The target is an HPt (histidine phosphotransfer) domain-containing protein from Thermodesulfobacteriota, possibly just one domain of it.

Target sequence: MVKWQREKLLQELEPEELNELLEIFYLSSKQLTEEIEKALSSGEIDTVREKAHSLKGACATIFLEEAHVLAFNLEKAVSLAEAQNLFKKLKKELKAFWQMLEKRSKDNDK

The binder is a nanobody, starting from: DVQLQESGGGLVQAGGSLRLSCAASGSLDDGFTVGWWRQAPGKEREFVARIIGNLLTILADSVKGRFTISIDSAENTLALQMNRLKPEDTAVYYCFAKDDSEYWGQGTQVTVSS

This is the structural model for those sequences.
């Protein structure tokens, strides 16, 4: 189960605003993850750090704590081997969250 | 600690435009919500616009279509473009940033004459 501090967002956002923020997060985090994967396969560590920095910010914004920590550590990784290991863990956390968002969207359609 | 300084306030005729800027002295990291609030004489401070984590922009209904908020990460500045100004937009405008703590600027006066 993905640990997500949804209640912190609801203290500051109307439900419609939350839905819009989550849609932006869903799309941007998928794009960033694809970019990181390509950069890792090409050994482009500076690109990995740049995209991890962006993903760190997105995760922090929605209070997705574990993914935030993993993105922070990925930004600070000193080797490709370390970066690949951290990215594997980060992608697992994000996939779980994306699945939760997809289920939430399906339930709203009913 | 983050220190915020507003600039760009002044006197403008109704229908005119004005651009406010807010310089941050500390680094605004990824988790900040940044924005603008305003306070007219004798009234409570009211929300104008905010950017949540550089992902979502929210504007008060009273300024939608007239005001635009933006952030320049390289310059560490927040801007508020105000178009088609009305006398009721007259207020002190405060720059605002929040992570676990709240940070406020000193305010800049905007006066819209009819």
């Amino acid at each position: 189960m993905v640990k997500w501090q949804r209640e912190k967002l609801l203290q500051e956002l109307e439900p419609e605003e939350l839905n819009e923020l989550l849609e932006i997060f869903y799309l941007s985090s998928k794009q960033l993850t694809e970019e990181i994967e390509k950069a890792l396969s090409s050994g482009e560590i500076d690109t990995v750090r740049e995209k991890a920095h962006s993903l760190k910010g997105a995760c922090a914004t929605i209070f997705l704590e574990e993914a935030h920590v993993l993105a922070f550590n990925l930004e600070k990784a000193v080797s490709l081997a370390e970066a690949q290991n951290l990215f594997k863990k980060l992608k697992k956390e994000l996939k779980a969250f994306w699945q939760m968002l997809e289920k939430r969207s399906k339930d709203n359609d009913k | 600690d983050v220190q915020l300084q507003e600039s760009g306030g002044g006197l403008v005729q109704a229908g005119g435009s004005l651009r406010l800027s807010c310089a941050a002295s500390g680094s605004l990291d990824d988790g900040f919500t940044v924005g603008w609030w305003r306070q007219a004489p004798g009234k409570e401070r009211e929300f104008v616009a905010r950017i949540i984590g550089n992902l979502l922009t929210i504007l008060a209904d009273s300024v939608k279509g007239r005001f635009t908020i933006s952030i320049d990460s390289a310059e560490n500045t927040l801007a508020l473009q105000m178009n088609r100004l009305k006398p009721e937009d007259t207020a002190v405008y405060y720059c605002f940033a929040k992570d676990d703590s709240e940070y406020w600027g000193q305010g800049t006066q905007v006066t819209v004459s009819s």

The site comprises the target's helical residues L9, E12, E17, E20, L21, I24, S28, A58 and T61, plus loop residues L13 and F63. Numbering is sequential along each chain, with no antibody scheme. Every structure and change in binding here is computed, not measured.

## Candidate 1

Problem: Is the I52V variant predicted to bind worse than the starting design?

Solution: No, better, and it becomes the current lead. In CDR2, I52 rests against target L13, while the smaller valine only grazes L13, L21 and T61. Trimming the side chain may let the loop settle more comfortably.

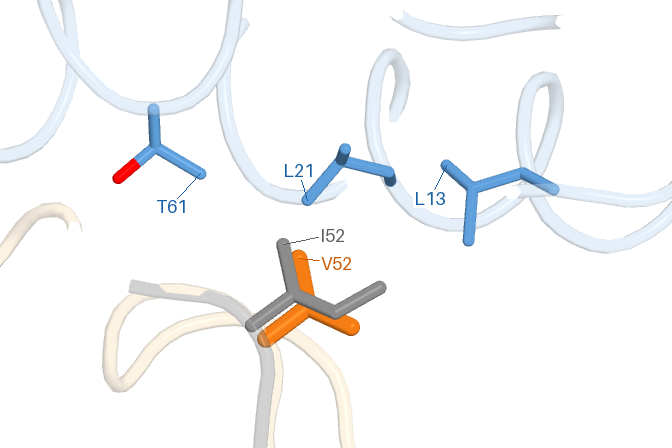
I52V near target L13, L21 and T61, with the old side chain gray, the new one orange and target residues blue. Each close-up shows one of several predicted models, with close polar atoms joined by dashes; the text goes by what most predictions agree on, which may be fewer bonds.

## Candidate 2

Problem: After L56M, does predicted binding go down?

Solution: Yes, it goes down. Leucine and methionine at this CDR2 position both lie against target E17, E20, L21 and I24. The contacts leave the loss unexplained, though flexible methionine may cost more to hold still.

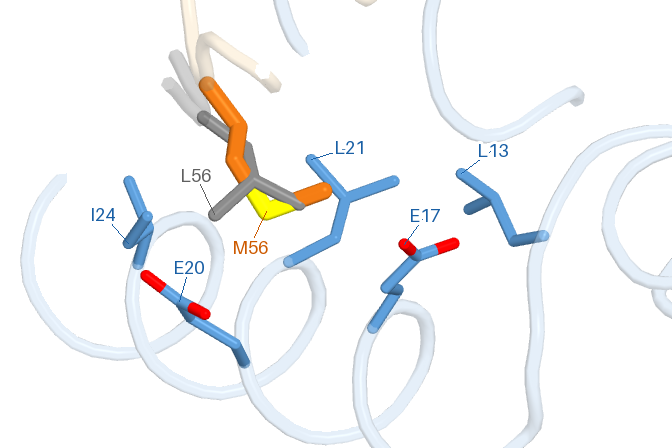
L56M beside target E17, E20, L21 and I24.

## Candidate 3

Problem: Plainly, does D30Y+L55F help or harm predicted binding?

Solution: It harms it greatly. In the lead, CDR1's D30 brushes target H53, and CDR2's L55 nestles against target L21, I24, A58 and T61. With two bulky rings substituted, no reliable binding arrangement emerges, and neither can be blamed alone.

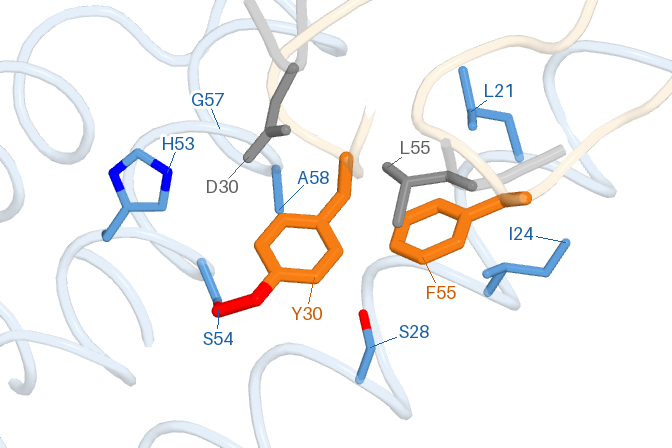
D30Y+L55F with target L21, I24, H53 and A58.

## Candidate 4

Problem: Should D30N+K98E be avoided?

Solution: Yes, predicted binding drops sharply, and the nanobody's placement becomes uncertain. D30 only skims target H53, but K98 in CDR3 forms a salt bridge with target E12. Swapping that attraction for repulsion is the likelier cause, though the mutations come together.

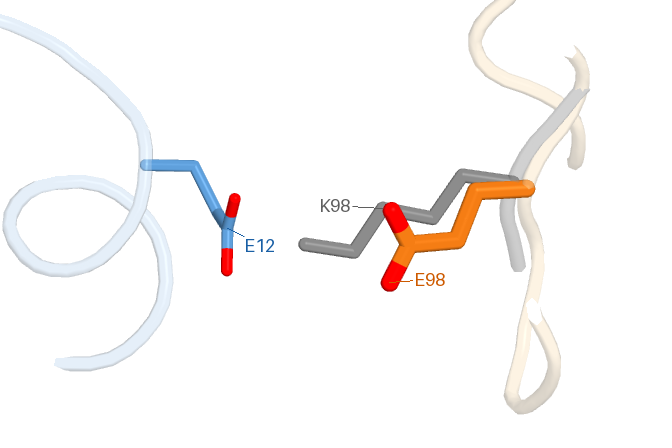
K98E near target E12, overlaid on the earlier design's pose.

## Candidate 5

Problem: Is F32W+D100S expected to bind worse than the current lead?

Solution: No, better, and both mutations carry forward. Neither position 32 in CDR1 nor 100 in CDR3 touches the target consistently, before or after. Removing a negative charge might suit this acidic site, but the contacts neither explain the gain nor divide the credit.

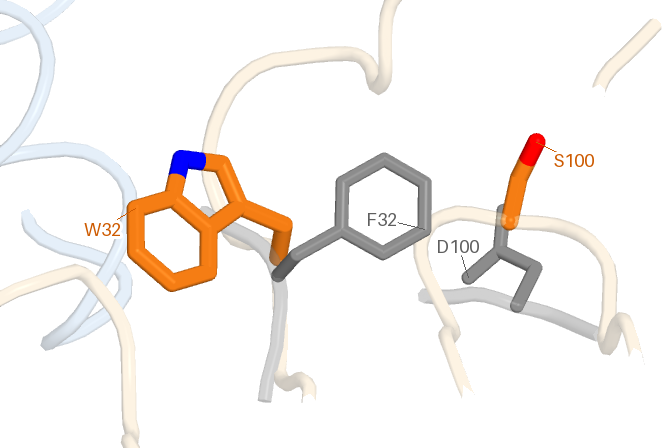
F32W+D100S, with no target residue close enough to draw.

## Candidate 6

Problem: Does modelled binding fall after L55H+I58M?

Solution: Yes, steeply, leaving no dependable model of the complex. In the lead's CDR2, L55 covers the largely hydrophobic patch around target L21 and I24, and I58 leans on target E17. Polar histidine may suit that patch poorly, but its effect is not isolated.

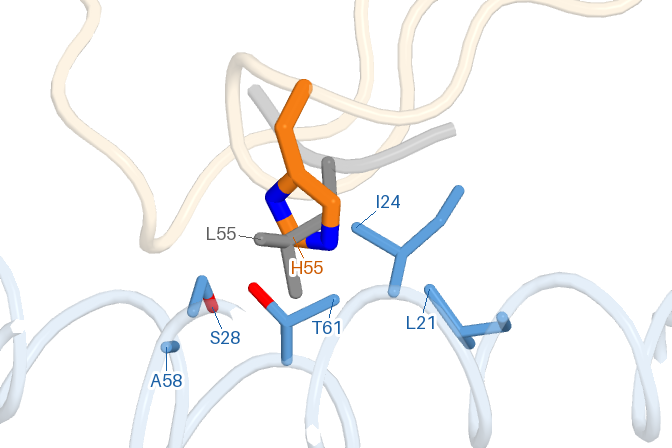
L55H by target L21, I24, A58 and T61, overlaid on the earlier pose.

## Candidate 7

Problem: Does I58R help or harm in the prediction?

Solution: It harms badly. Binder I58 sits against target E17, so arginine might seem to offer a salt bridge, yet the variant finds no convincing fit. Compact, nonpolar packing appears to matter more here than opposite charge.

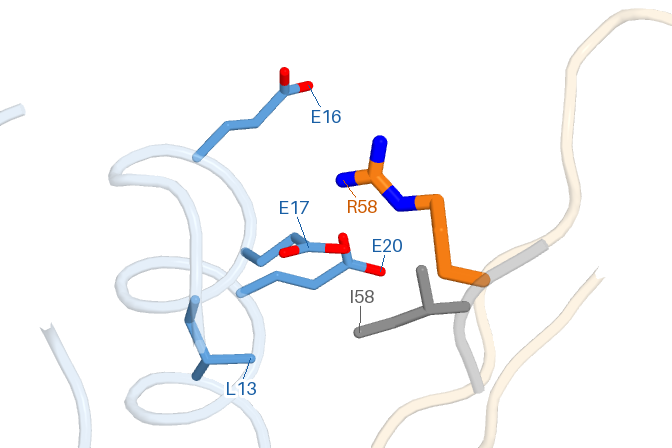
I58R near target L13, E16, E17 and E20.

## Candidate 8

Problem: Is G53T+K98H a pair to avoid?

Solution: Yes, computed binding plunges, and the complex cannot be placed with confidence. The lead's G53, in CDR2, lightly touches target T61, while K98 pairs with target E12. Histidine is shorter than lysine and mostly uncharged, but either mutation could be responsible.

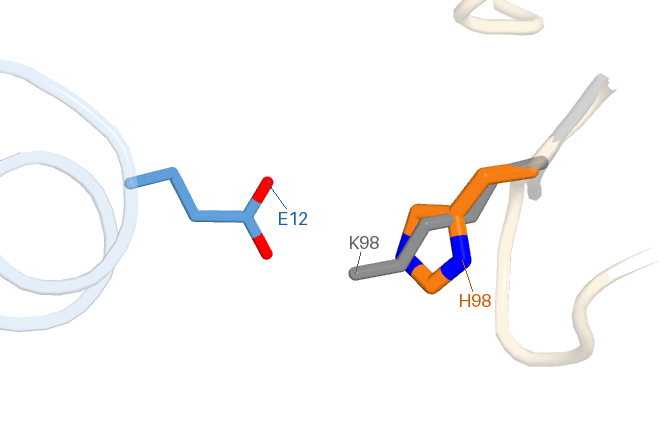
K98H near target E12, overlaid on the earlier pose.

## Candidate 9

Problem: Is G53T alone predicted to bind worse than the current lead?

Solution: Yes, far worse, again without a trustworthy pose. This mutation is thus enough for such a loss, which leaves K98H unjudged. Glycine's light contact with target T61 may leave no room for threonine, or the loop may need glycine's backbone freedom.

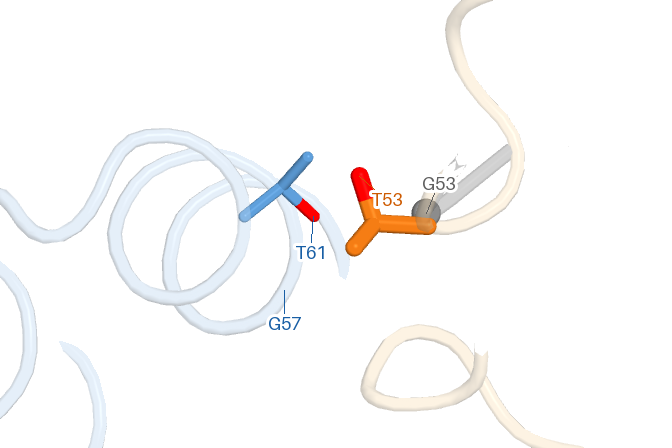
G53T by target G57 and T61, overlaid on the earlier pose.

## Candidate 10

Problem: With D30I, does predicted binding decline?

Solution: Yes, it declines. In the present lead, binder D30 lies against target K56 and A60, forming a salt bridge with K56 and a hydrogen bond with target H68. Isoleucine meets only target G57, so the lost polar contacts are a plausible cause.

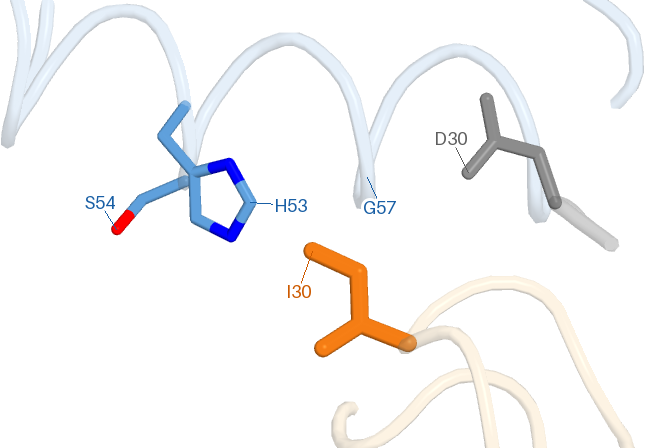
D30I near target H53, S54 and G57, with the old binder overlaid on the new pose.

## Candidate 11

Problem: Tell me plainly: is G31I+L55F expected to help or harm binding?

Solution: To harm it. Phenylalanine keeps leucine's partners, target L21, I24, A58 and T61, while I31 in CDR1 loses glycine's faint touch on target A60 and T61. Binder W32 gains contact with target E12 and T61, including a backbone hydrogen bond to T61, and binder D30 lets go of target A60 and H68. Neither mutation's share is clear.

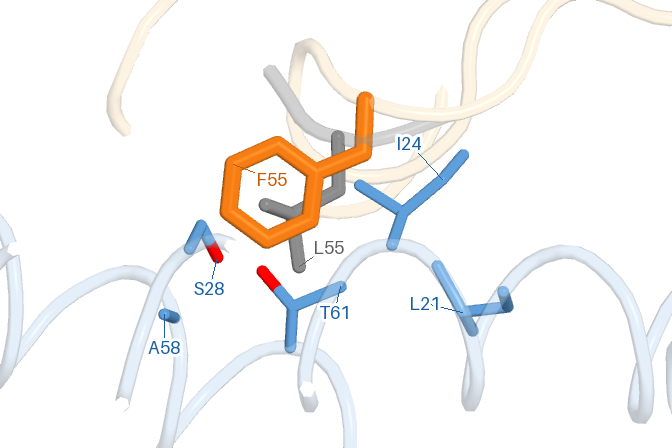
L55F among target L21, I24, A58 and T61.

## Candidate 12

Problem: Should L56H be avoided?

Solution: Yes, predicted binding collapses, with no credible docking. Binder L56 fits against target L21 and I24 and the glutamates E17 and E20. A flat, polar ring probably matches this surface poorly, and since methionine also loses, leucine's shape seems to count.

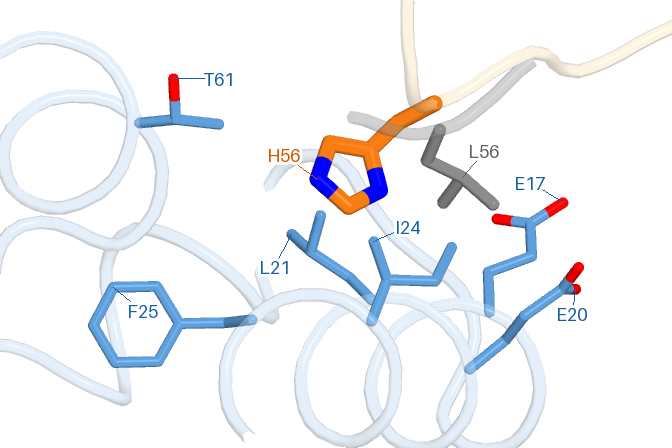
L56H by target E17, E20, L21 and I24, overlaid on the earlier pose.

## Candidate 13

Problem: Is G31A+L55T modelled as a worse binder than the current lead?

Solution: No, it is about equivalent, and the lead stays. Threonine merely brushes target L21 and I24, giving up leucine's wider packing, and A31 loses glycine's slight contacts. Binder W32 again reaches target E12 and T61 as D30 leaves A60 and H68. Gains and losses may cancel.

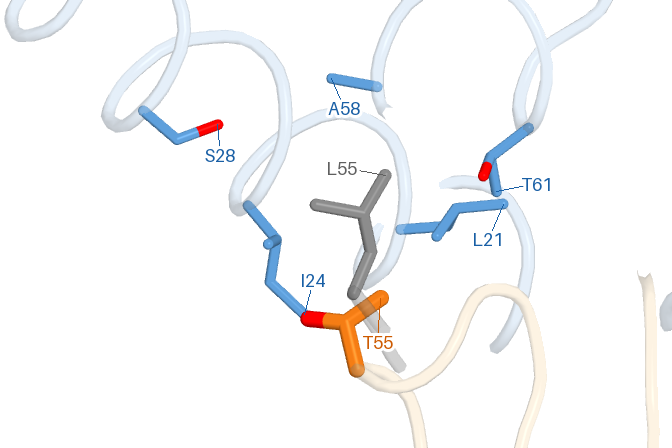
L55T near target L21, I24, A58 and T61.

## Candidate 14

Problem: After R50Y, does computed binding weaken?

Solution: Yes, drastically, and no well-defined complex results. R50 in CDR2 hydrogen-bonds to the backbone of target E12. Tyrosine probably cannot reproduce that geometry, and it removes a positive charge beside an acidic surface.

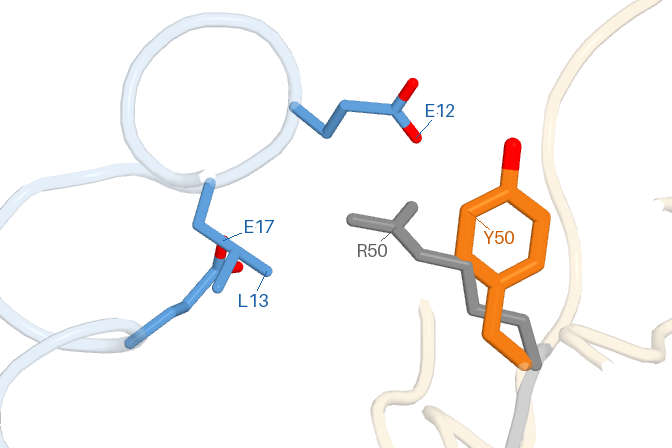
R50Y near target E12, L13 and E17, overlaid on the earlier pose.

## Candidate 15

Problem: Simply put, does K98M help or harm predicted binding?

Solution: It harms it severely, leaving the pose in doubt. Methionine has much of lysine's length but no charge to pair with target E12. This single mutation points to the salt bridge as important, consistent with both earlier pairs that replace K98.

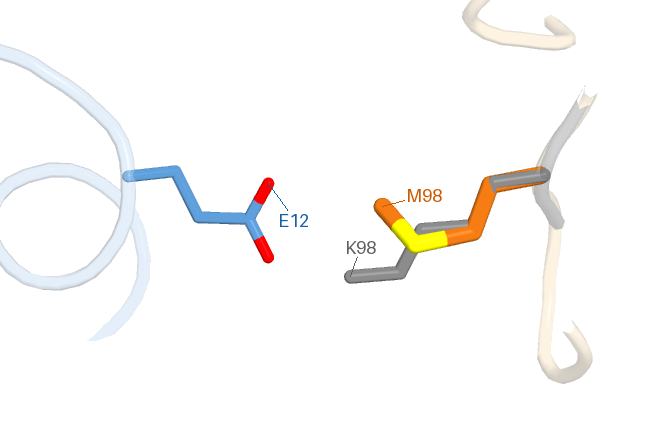
K98M near target E12, overlaid on the earlier pose.

## Candidate 16

Problem: Should D30Y+L55F be avoided on the present lead?

Solution: Yes, predicted binding again drops sharply, with no reliable placement. The pair disturbs both D30's polar links to target K56 and H68 and L55's hydrophobic patch. Because F55 still docks alongside G31I, suspicion falls on tyrosine or the combination.

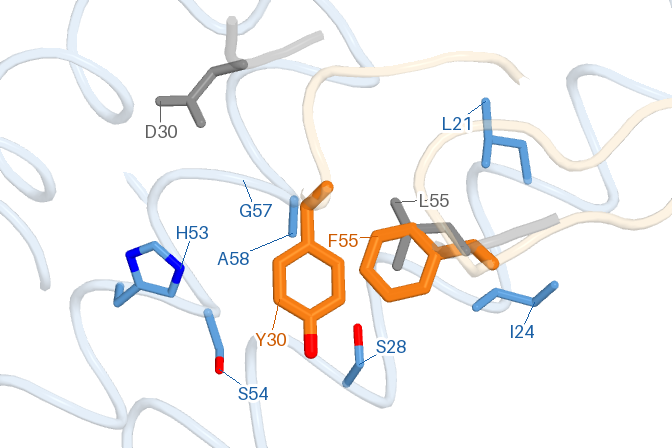
D30Y+L55F with target L21, I24, H53 and A58.

## Candidate 17

Problem: Is the G31M variant predicted to bind worse than the current lead?

Solution: No, better, and it takes over as lead. Glycine grazes target A60 and T61, whereas methionine has no lasting contact. Binder W32 now rests on target E12 and L13 and hydrogen-bonds to T61's backbone, while D30 releases A60 and H68. Similar shifts accompany G31I+L55F and G31A+L55T without a gain, so the benefit may come from repositioning W32 while keeping L55.

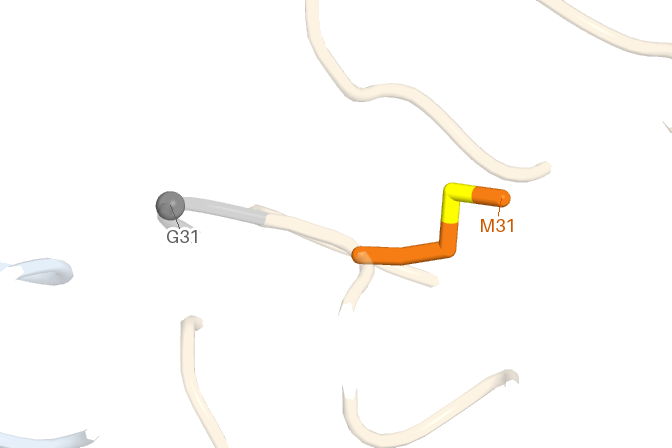
G31M, with the old binder overlaid on the new pose and no target residue close enough to draw.

## What the target wants

The best design carries G31M+F32W+I52V+D100S. It is predicted to bind far better than the start, with moderate confidence in its interface.

Its sequence: DVQLQESGGGLVQAGGSLRLSCAASGSLDDMWTVGWWRQAPGKEREFVARIVGNLLTILADSVKGRFTISIDSAENTLALQMNRLKPEDTAVYYCFAKDSSEYWGQGTQVTVSS

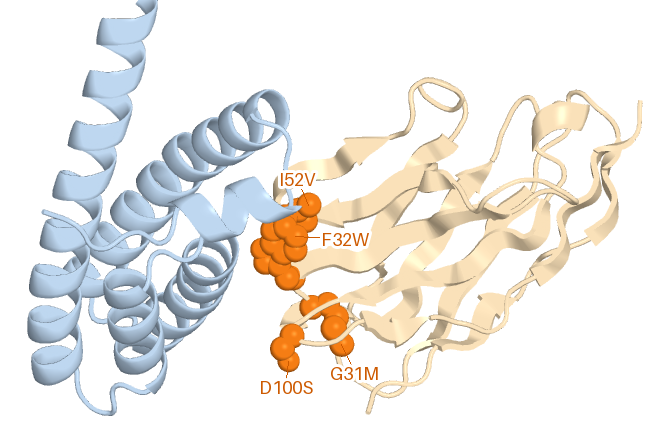
The whole complex, with the target pale blue, the binder pale orange and side chains that differ from the start as orange spheres.

The predictions favor compact hydrophobic side chains in the binder's CDR2: L55 against target L21, I24, A58 and T61; L56 against target E17, E20, L21 and I24; and I58 against target E17. They also favor two long, positive side chains at target E12, with R50 bonding to its backbone and K98 forming the salt bridge. In CDR1, the large ring of W32 spans target E12, L13, T61 and F63 and hydrogen-bonds to T61's backbone. M31 and V52 seem to help indirectly, while S100's contribution is unresolved.

The predictions argue against removing the binder's positive charge at 50 or 98, or introducing threonine at 53, methionine or histidine at 56, arginine at 58, or isoleucine at 30. Rings at 55 fare poorly too, though they appear only in paired mutations.